The target is the DNA sulfur modification protein DndE from Alteromonadales.

Target sequence: MLPNSFSLNKTTEDRLKLLKLRTGVAPNVSARLAFFKSIHSGFKATNWGDYVIDGGLRLDKLTWLGSNQLVIETVLKSYYPRIESVTEMQRVWAMHVEHGSASFHNRYDLGDFVSEILK

Starting binder sequence: SDEEFIEALDEILQVIMKYVAKQLKKLLKKRKKKGDEESEEEFNKKVEKVLSFAIKVLKQVIREMLKDGGFKDLKDKKDIEEAVSEVIEELEQN

A model of the two together, with the target as the first chain:
């Protein structure tokens, strides 16, 4: 279960803020796209105990996840069934967003971003 | 406009994930009936298949939006739901 409000790490947050400036896509939308891109790739997070959530953009769970909350939390519980800590669940979510958004670095406009999503 | 496209993209994602939620609920119900007969790995593979299909649907709807004369008028939630449903039907035949 994810907490009622949470953040990304600073690197990912800055990446998504820059993406918004270049493309108009808000961080909560691009974070959801990054999450699903990461899940689709088969990535599984490891060593989340060492992962630091240091971003300053703290949004409510409903704002981050929207109507996708049931799906996102079900997927996380399915892939990480032994995680019971709210803190650890936030970390693996943020690790998936970081992984999936790695290719969003230097997308220069909306068309370029959409092409990346379509890969 | 870019703003209209971004709003449609967000709505398309929400519509697709409602479909995924229904499929995941079915999988959870079936798993409860099977008890110990289904391993975590077997269940996760089914979840992965549902998600892989949903990503294919998302990409195909986006491609249709980008065609000349395609989904440029996808502003109404009903039209988005119909477009997503049509793509799901097409891809399920494959």
């Amino acid at each position: 279960m994810l907490p009622n409000s949470f953040s990304l790490n600073k690197t990912t947050e800055d990446r998504l803020k820059l993406l918004k400036l270049r493309t108009g896509v808000a961080p909560n939308v691009s974070a959801r796209l990054a999450f699903f891109k990461s899940i689709h790739s088969g990535f599984k997070a490891t060593n989340w105990g060492d992962y630091v959530i240091d971003g300053g953009l703290r949004l409510d769970k409903l704002t981050w996840l929207g109507s996708n909350q049931l799906v996102i939390e079900t997927v996380l519980k399915s892939y990480y069934p032994r995680i019971e800590s709210v803190t650890e669940m936030q970390r693996v979510w943020a690790m998936h967003v970081e992984h999936g958004s790695a290719s969003f670095h230097n997308r220069y406009d909306l068309g370029d971003f959409v092409s990346e999503i379509l890969k | 406009s870019d703003e209209e496209f971004i709003e449609a993209l967000d709505e398309i994602l929400q519509v697709i994930m409602k479909y995924v939620a229904k499929q995941l609920k079915k999988l959870l119900k079936k798993r409860k009936k099977k008890g110990d007969e289904e391993s975590e790995e077997e269940f996760n593979k089914k979840v992965e298949k549902v998600l892989s299909f949903a990503i294919k649907v998302l990409k195909q709807v986006i491609r249709e939006m980008l065609k000349d004369g395609g989904f440029k008028d996808l502003k109404d939630k009903k039209d988005i739901e119909e477009a997503v449903s049509e793509v799901i039907e097409e891809l399920e035949q494959n």

All structures here are computed models, and every effect on binding is a prediction that no experiment has tested.

The first trial makes the change D10N in helix 1 of the binder, where Asp10 rests against target Val29 and forms a salt bridge with target Arg32. Predicted binding is essentially unchanged, and the starting design is retained. Asn10 keeps the Val29 contact but loses the salt bridge, which suggests that this charge pair contributes little.

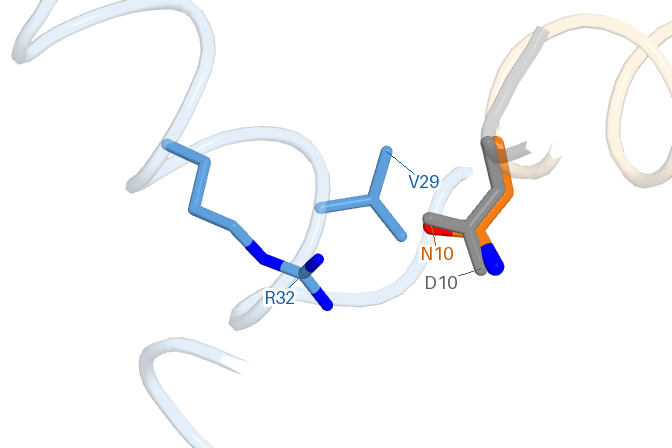
D10N beside target Val29 and Arg32, with the old side chain in gray, the new one in orange and target residues in blue. Throughout, dashed lines are the polar contacts of just the one model drawn; the text counts only contacts that most of the models share.

The second trial combines F5I, D10F and V20E in helix 1 with L58F in helix 2. Binder Phe5 contacts target Val114, Asp10 meets target Val29 and Arg32, Val20 lies against target Val71, and Leu58 grazes target Leu33. Predicted affinity falls sharply, and the set is discarded. The binder can no longer be placed reliably, so its new contacts are unknown. A carboxylate beside nonpolar Val71 is a plausible liability, but no single change can be blamed.

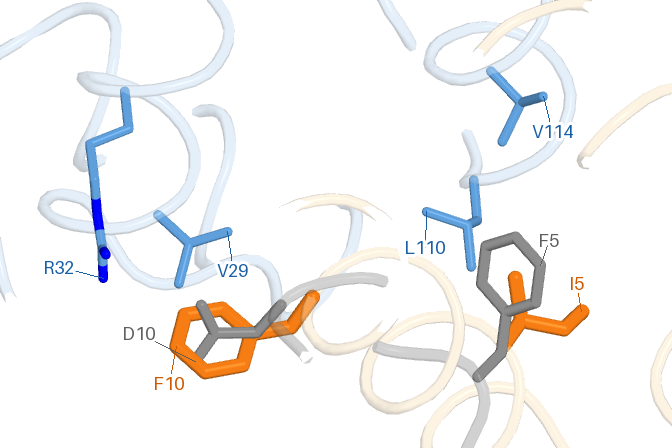
D10F and F5I, with target Val29, Arg32, Leu110 and Val114.

Next, L13N replaces a helix 1 leucine that sits against target Leu33. Predicted binding is improved, and this becomes the best design so far. Asn13 exchanges the nonpolar contact for a hydrogen bond to target Asn68. Amides can both donate and accept hydrogen bonds, so the gain may come from giving Asn68 a suitable partner.

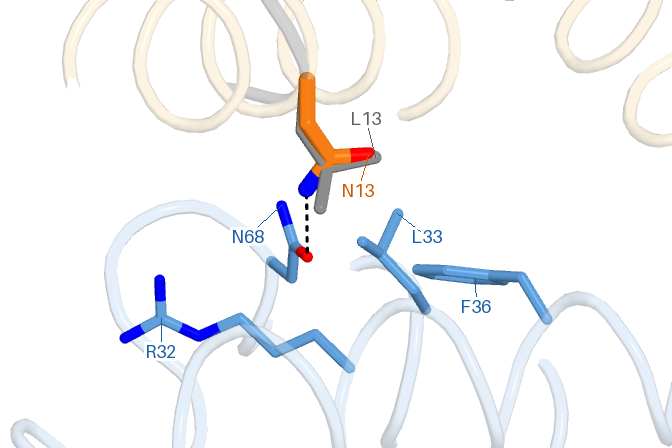
L13N among target Arg32, Leu33, Phe36 and Asn68.

E3K reverses a charge near the start of helix 1, where binder Glu3 has no lasting contact with the target. The change is predicted to be neutral and is not kept. Lys3 finds no steady partner either, probably leaving its charge too remote to matter.

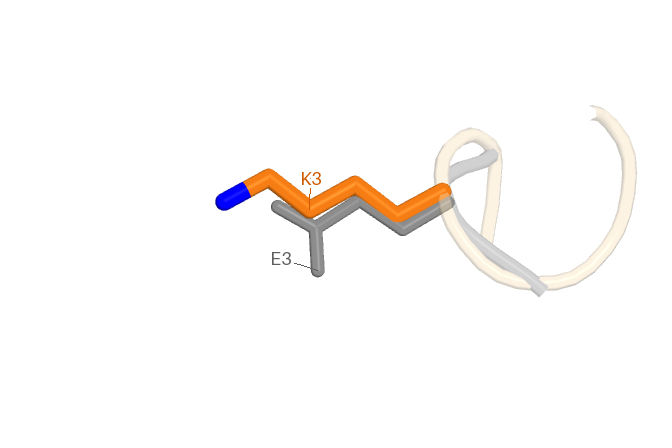
E3K, with no target residue near enough to be drawn.

The fifth trial brings together F5Y, Q14Y, E40H and I55A. In helix 1, Phe5 touches target Val114 and Gln14 hydrogen-bonds to target Ser67. In helix 2, Glu40 touches target Pro81 and Ile55 touches target His40. This variant is predicted to bind far worse and is dropped. Its bound position is too uncertain to assign contacts. Added bulk in helix 1 or lost packing at binder position 55 could be responsible, but the effects cannot be separated.

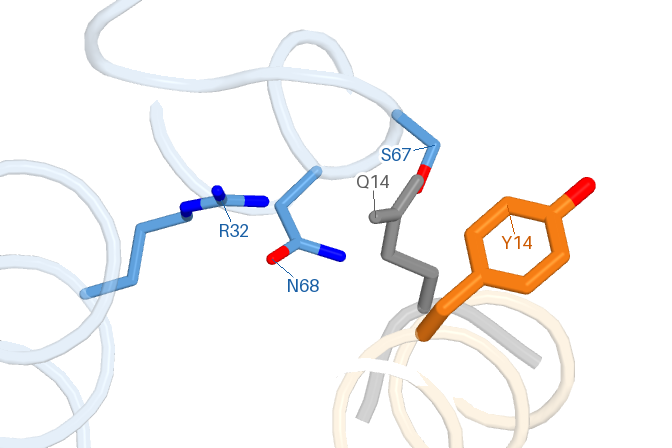
Q14Y, with target Arg32, Ser67 and Asn68.

L24F enlarges a helix 1 residue that lies against target Val71 and Thr74. Predicted binding is greatly reduced, so the change is set aside. Phe24 retains both contacts and adds target Val75, while binder Gln14 loses its hydrogen bond to target Ser67. Among these neighbors, the rigid ring may fit only by shifting the helix, at a cost that outweighs the extra contact.

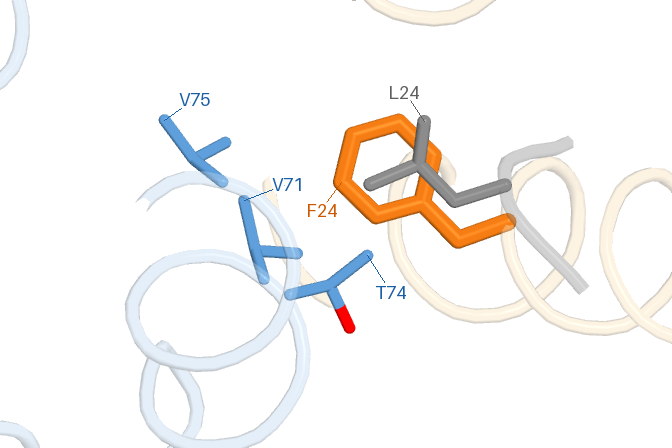
L24F against target Val71, Thr74 and Val75.

The seventh trial makes V20M, A21D and L28F in helix 1 and E48M in helix 2. The original residues touch target Val71, Leu70, Thr74 (only lightly) and Tyr79, respectively. The combination is expected to hurt binding and is not adopted. The new residues keep those partners, with Phe28 pressing closer and Met48 also reaching target Ile39. Binder Asn44 and Leu51 gain packing, but Gln14 loses its bond to target Ser67. The cost of placing charged Asp21 against a leucine may offset the gains, though the trial does not isolate it.

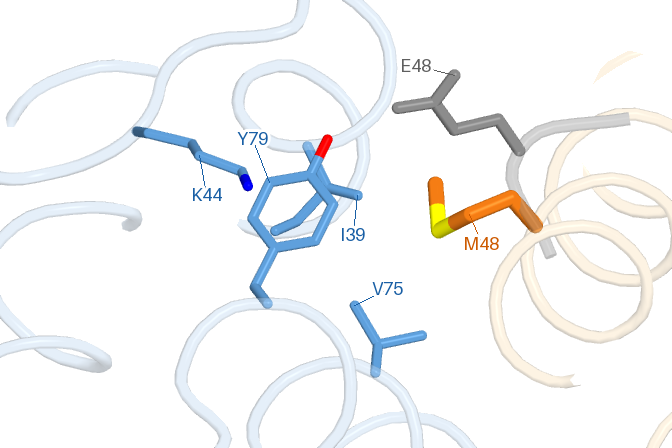
E48M, with target Ile39, Lys44, Val75 and Tyr79.

Q14D alters the helix 1 glutamine that touches and hydrogen-bonds to target Ser67. Predicted affinity stays about level, and Gln14 remains. Asp14 preserves both interactions, so a shorter, charged hydrogen-bond acceptor appears to serve equally well.

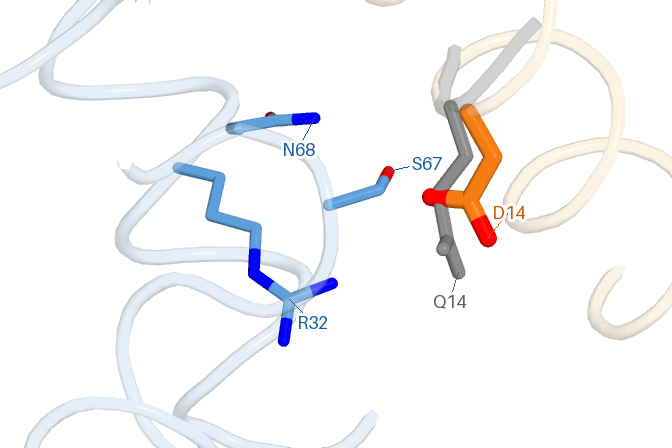
Q14D near target Arg32, Ser67 and Asn68.

M17A shortens a side chain in the middle of helix 1 that spans target Phe36, Asn68 and Val71. The change is predicted to be deleterious, and Met17 stays. Ala17 touches target Ser67 and Asn68 but no longer reaches Phe36 or Val71. Long, flexible methionine probably fills a nonpolar space that a methyl group leaves open.

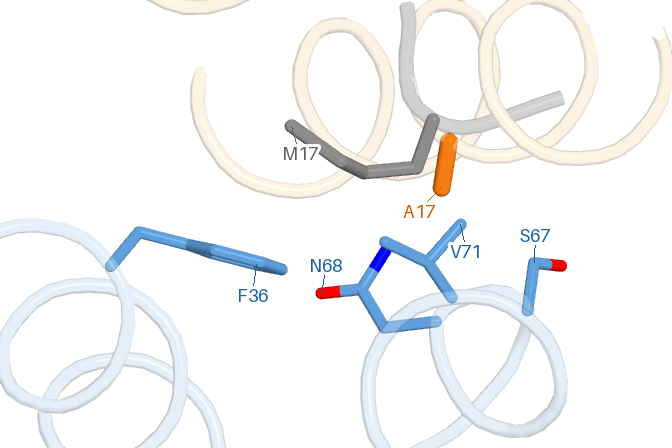
M17A, with target Phe36, Ser67, Asn68 and Val71.

In helix 2, K59Q replaces a lysine that lies along target Leu118 and hydrogen-bonds to the backbone of target Lys119. Predicted affinity falls, and the lysine is retained. Gln59 still touches Leu118 and bonds to the target backbone at Ile117, Leu118 and Lys119, so the contacts alone do not explain the loss. The positive charge may matter here, near the carboxyl end of the modeled target chain.

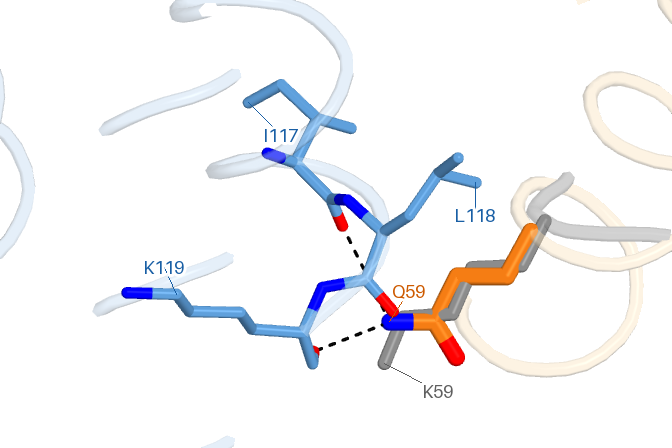
K59Q beside target Ile117, Leu118 and Lys119.

The eleventh trial joins K18R in helix 1 to E48D, L51F and S52P in helix 2. Binder Lys18 has no stable partner, Glu48 contacts target Tyr79, Leu51 contacts target Val75, and Ser52 brushes target His40. Predicted binding is strongly reduced, and none of the changes is kept. Yet Arg18 and Asp48 hydrogen-bond to target Ser67 and Tyr79, respectively, and Phe51 reaches target Phe36, Ile39, Val71 and Val75. Pro52, still at the margin, is a suspect because proline disrupts helical hydrogen bonding, although crowding by Phe51 is also possible.

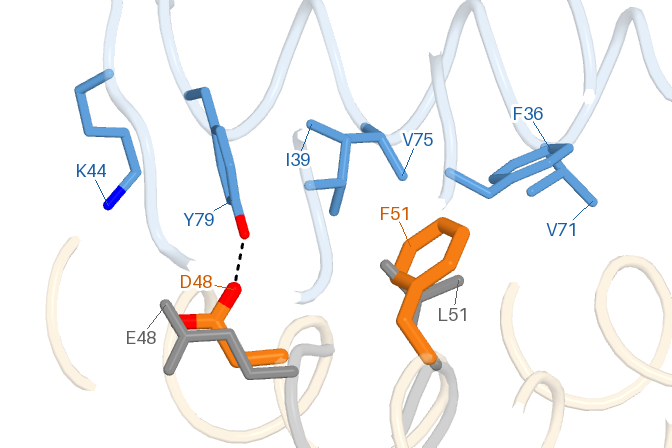
L51F and E48D, with target Phe36, Ile39, Lys44, Val71, Val75 and Tyr79.

N44T changes a helix 2 asparagine that hydrogen-bonds to target Ser78 and leans on target Tyr79. The variant is predicted to bind better, so Thr44 joins Asn13 in the best design so far. Thr44 keeps both interactions and adds a bond to the backbone of Ser78, suggesting that its short, hydroxyl-bearing side chain suits the spacing. The bond from binder Gln14 to target Ser67 disappears, so it seems dispensable.

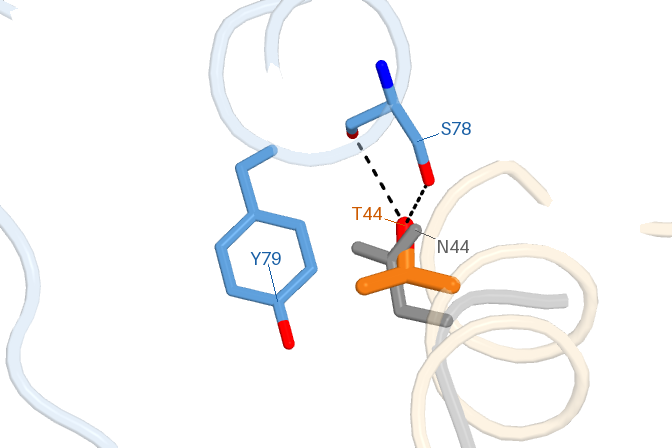
N44T beside target Ser78 and Tyr79.

K59M returns to the binder lysine that contacts target Leu118 and the backbone of target Lys119. This change is expected to hurt binding severely and is rejected. Met59 keeps the Leu118 contact but makes no hydrogen bond. Taken with the glutamine result, this suggests that losing the charge is costly and that losing the hydrogen-bond donor as well costs more.

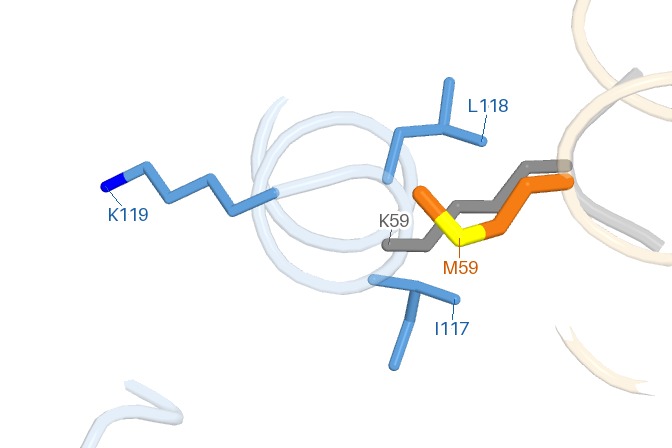
K59M beside target Ile117, Leu118 and Lys119.

One turn farther along helix 2, I62V trims another residue that contacts target Leu118. Predicted binding is about the same, and Ile62 stays. Val62 still reaches Leu118, and binder Gln14 regains its bond to target Ser67. Either branched nonpolar side chain seems sufficient.

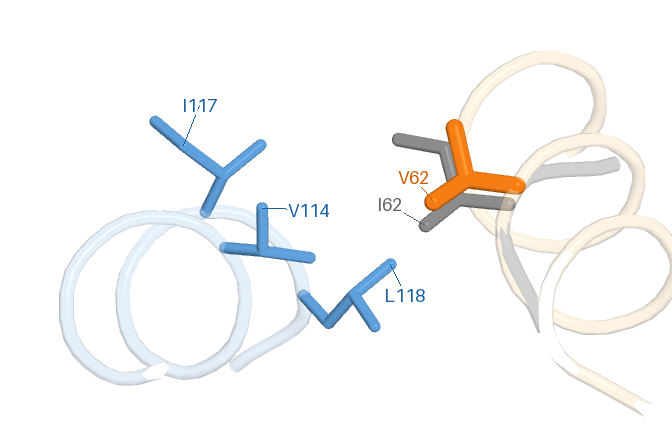
I62V, with target Val114, Ile117 and Leu118.

The fifteenth trial combines L24F and L28I in helix 1 with E40H and F43Y in helix 2. Beforehand, binder Leu24 touches target Val71 and Thr74, Leu28 has no steady contact, Glu40 touches target Pro81, and Phe43 touches target Ser78. Predicted affinity rises, and all four changes are carried forward.

Phe24 again adds target Val75, while binder His40 contacts target Ser78 and Pro81 and hydrogen-bonds to the Ser78 backbone. Ile28 and Tyr43 only skim the target. Elsewhere, binder Val47 settles against target Ser78 and Leu51 against target Phe36 and Ile39, although Glu48 loses a salt bridge to target Lys44. Because L24F alone is predicted to be strongly deleterious, its companions may make room for the ring or simply outweigh its cost. None can be credited individually.

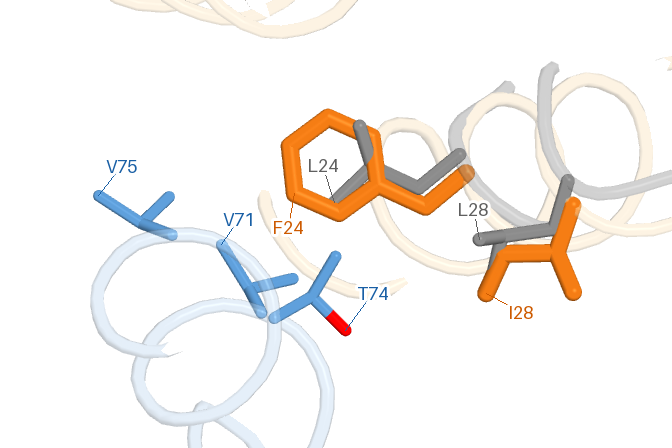
L24F and L28I, with target Val71, Thr74 and Val75.

A21G removes a helix 1 methyl group that lightly touches target Leu70 and Val71. The change is predicted to be neutral, and Ala21 is kept. Gly21 remains in marginal contact with both residues, so the methyl apparently adds little in this design.

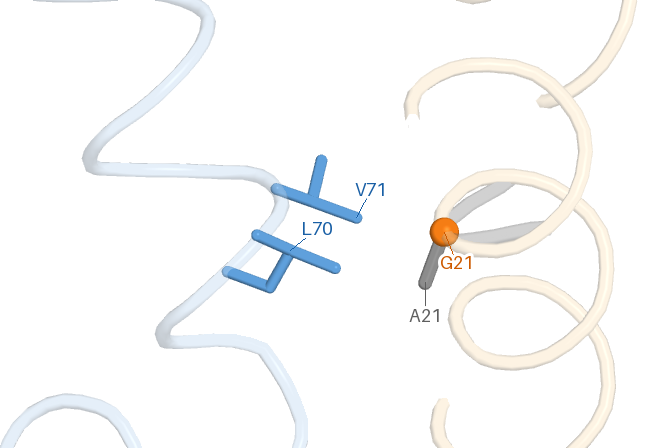
A21G near target Leu70 and Val71.

L58V shortens the helix 2 leucine that just reaches target Leu33. The variant is predicted to bind worse and is discarded. Val58 has no persistent target contact. So slight a contact hardly explains the loss, and valine's weaker preference for helices or poorer packing within the binder may contribute.

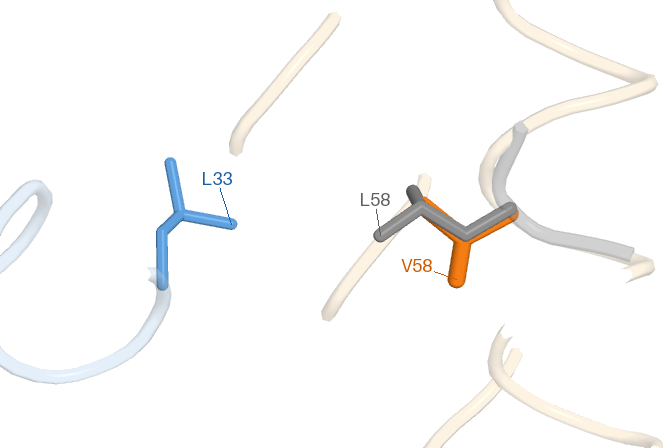
L58V, with target Leu33.

A54G removes a methyl group from helix 2, where binder Ala54 makes no steady contact with the target. The change is predicted to be beneficial and enters the best design so far. Gly54 has no target partner either, but binder Ala21 now rests against target Leu70. Direct contacts do not explain the gain, which may reflect a small adjustment between the binder's helices.

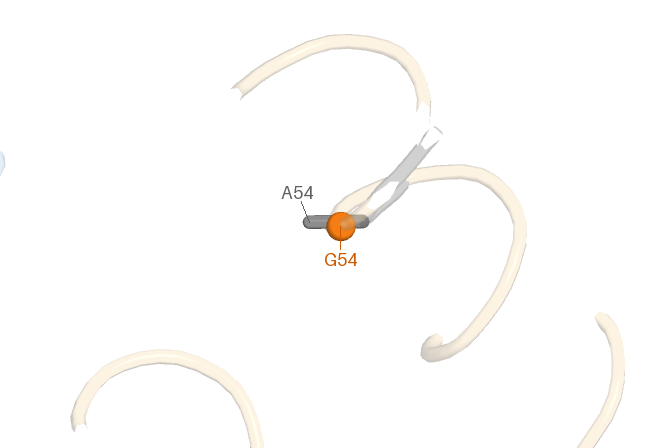
A54G, with no target residue close enough to be shown.

Q14L replaces the helix 1 glutamine, which at this stage only grazes target Ser67 and Asn68. Predicted binding is reduced, and Gln14 is retained. Leu14 barely reaches Ser67, while binder Ala21 and Glu48 lose their packing against target Leu70 and Tyr79, respectively. Since aspartate is tolerated here, the position probably favors a polar side chain even without a firm hydrogen bond.

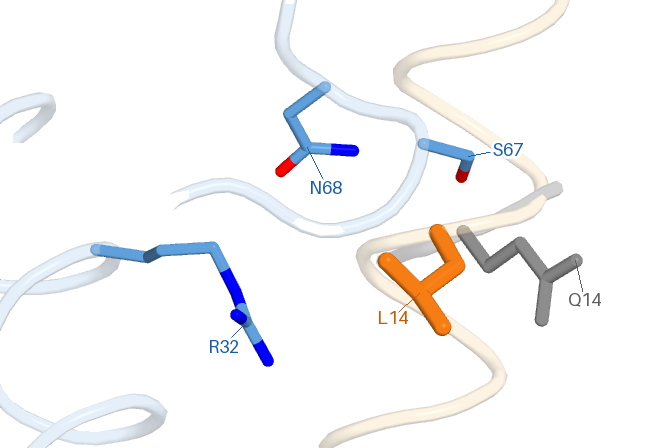
Q14L near target Arg32, Ser67 and Asn68.

The best design overall carries L13N, L24F, L28I, E40H, F43Y, N44T and A54G. It is predicted to bind far better than the starting design, and its interface is modeled with confidence.

Final binder sequence: SDEEFIEALDEINQVIMKYVAKQFKKLIKKRKKKGDEESHEEYTKKVEKVLSFGIKVLKQVIREMLKDGGFKDLKDKKDIEEAVSEVIEELEQN

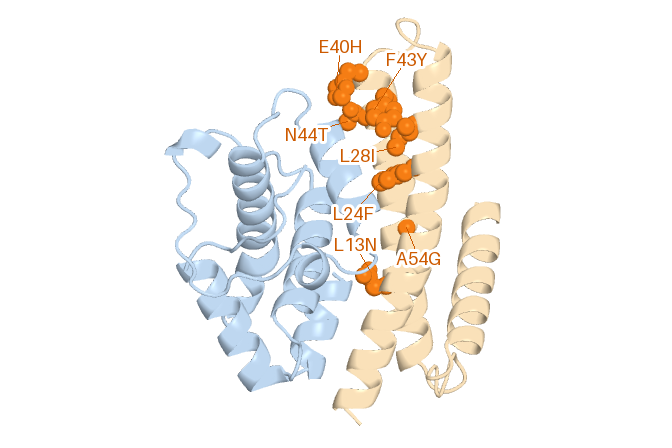
The whole final complex, with the target in pale blue, the binder in pale orange and side chains that differ from the start as orange spheres.

For this target, the predictions favor a binder whose two helices present a long, mostly nonpolar face. At its center, binder position 17 needs a long hydrophobic side chain to reach target Phe36 and Val71. Around it, binder Val20, Phe24, Val47, Leu51 and Ile55 cover the target surface that includes Phe36, Ile39, Val71 and Val75. Toward one end, binder Phe5 and Ile6 meet target Leu110, and either isoleucine or valine at binder position 62 covers target Leu118.

The predictions also favor polar groups at particular binder sites: asparagine at 13 for target Asn68, threonine at 44 for target Ser78, and positively charged lysine at 59 for the end of the target chain. Binder His40 also bonds to Ser78, but it is supported only as part of a set with Phe24, Ile28 and Tyr43. Binder position 14 is best kept polar, while leucine at 58 and glycine at 54 seem to help indirectly. Charge at binder positions 3 and 10 appears to matter little.

The changes to avoid, by these predictions, are cutting back binder Met17 or Leu58, neutralizing Lys59, putting leucine at 14, and introducing Phe24 on its own. Proline within a helix and acidic side chains against target Leu70 or Val71 are also suspect, though they are tested only in combinations. Added contacts are an unreliable guide, since several variants that touch more of the target are predicted to bind worse.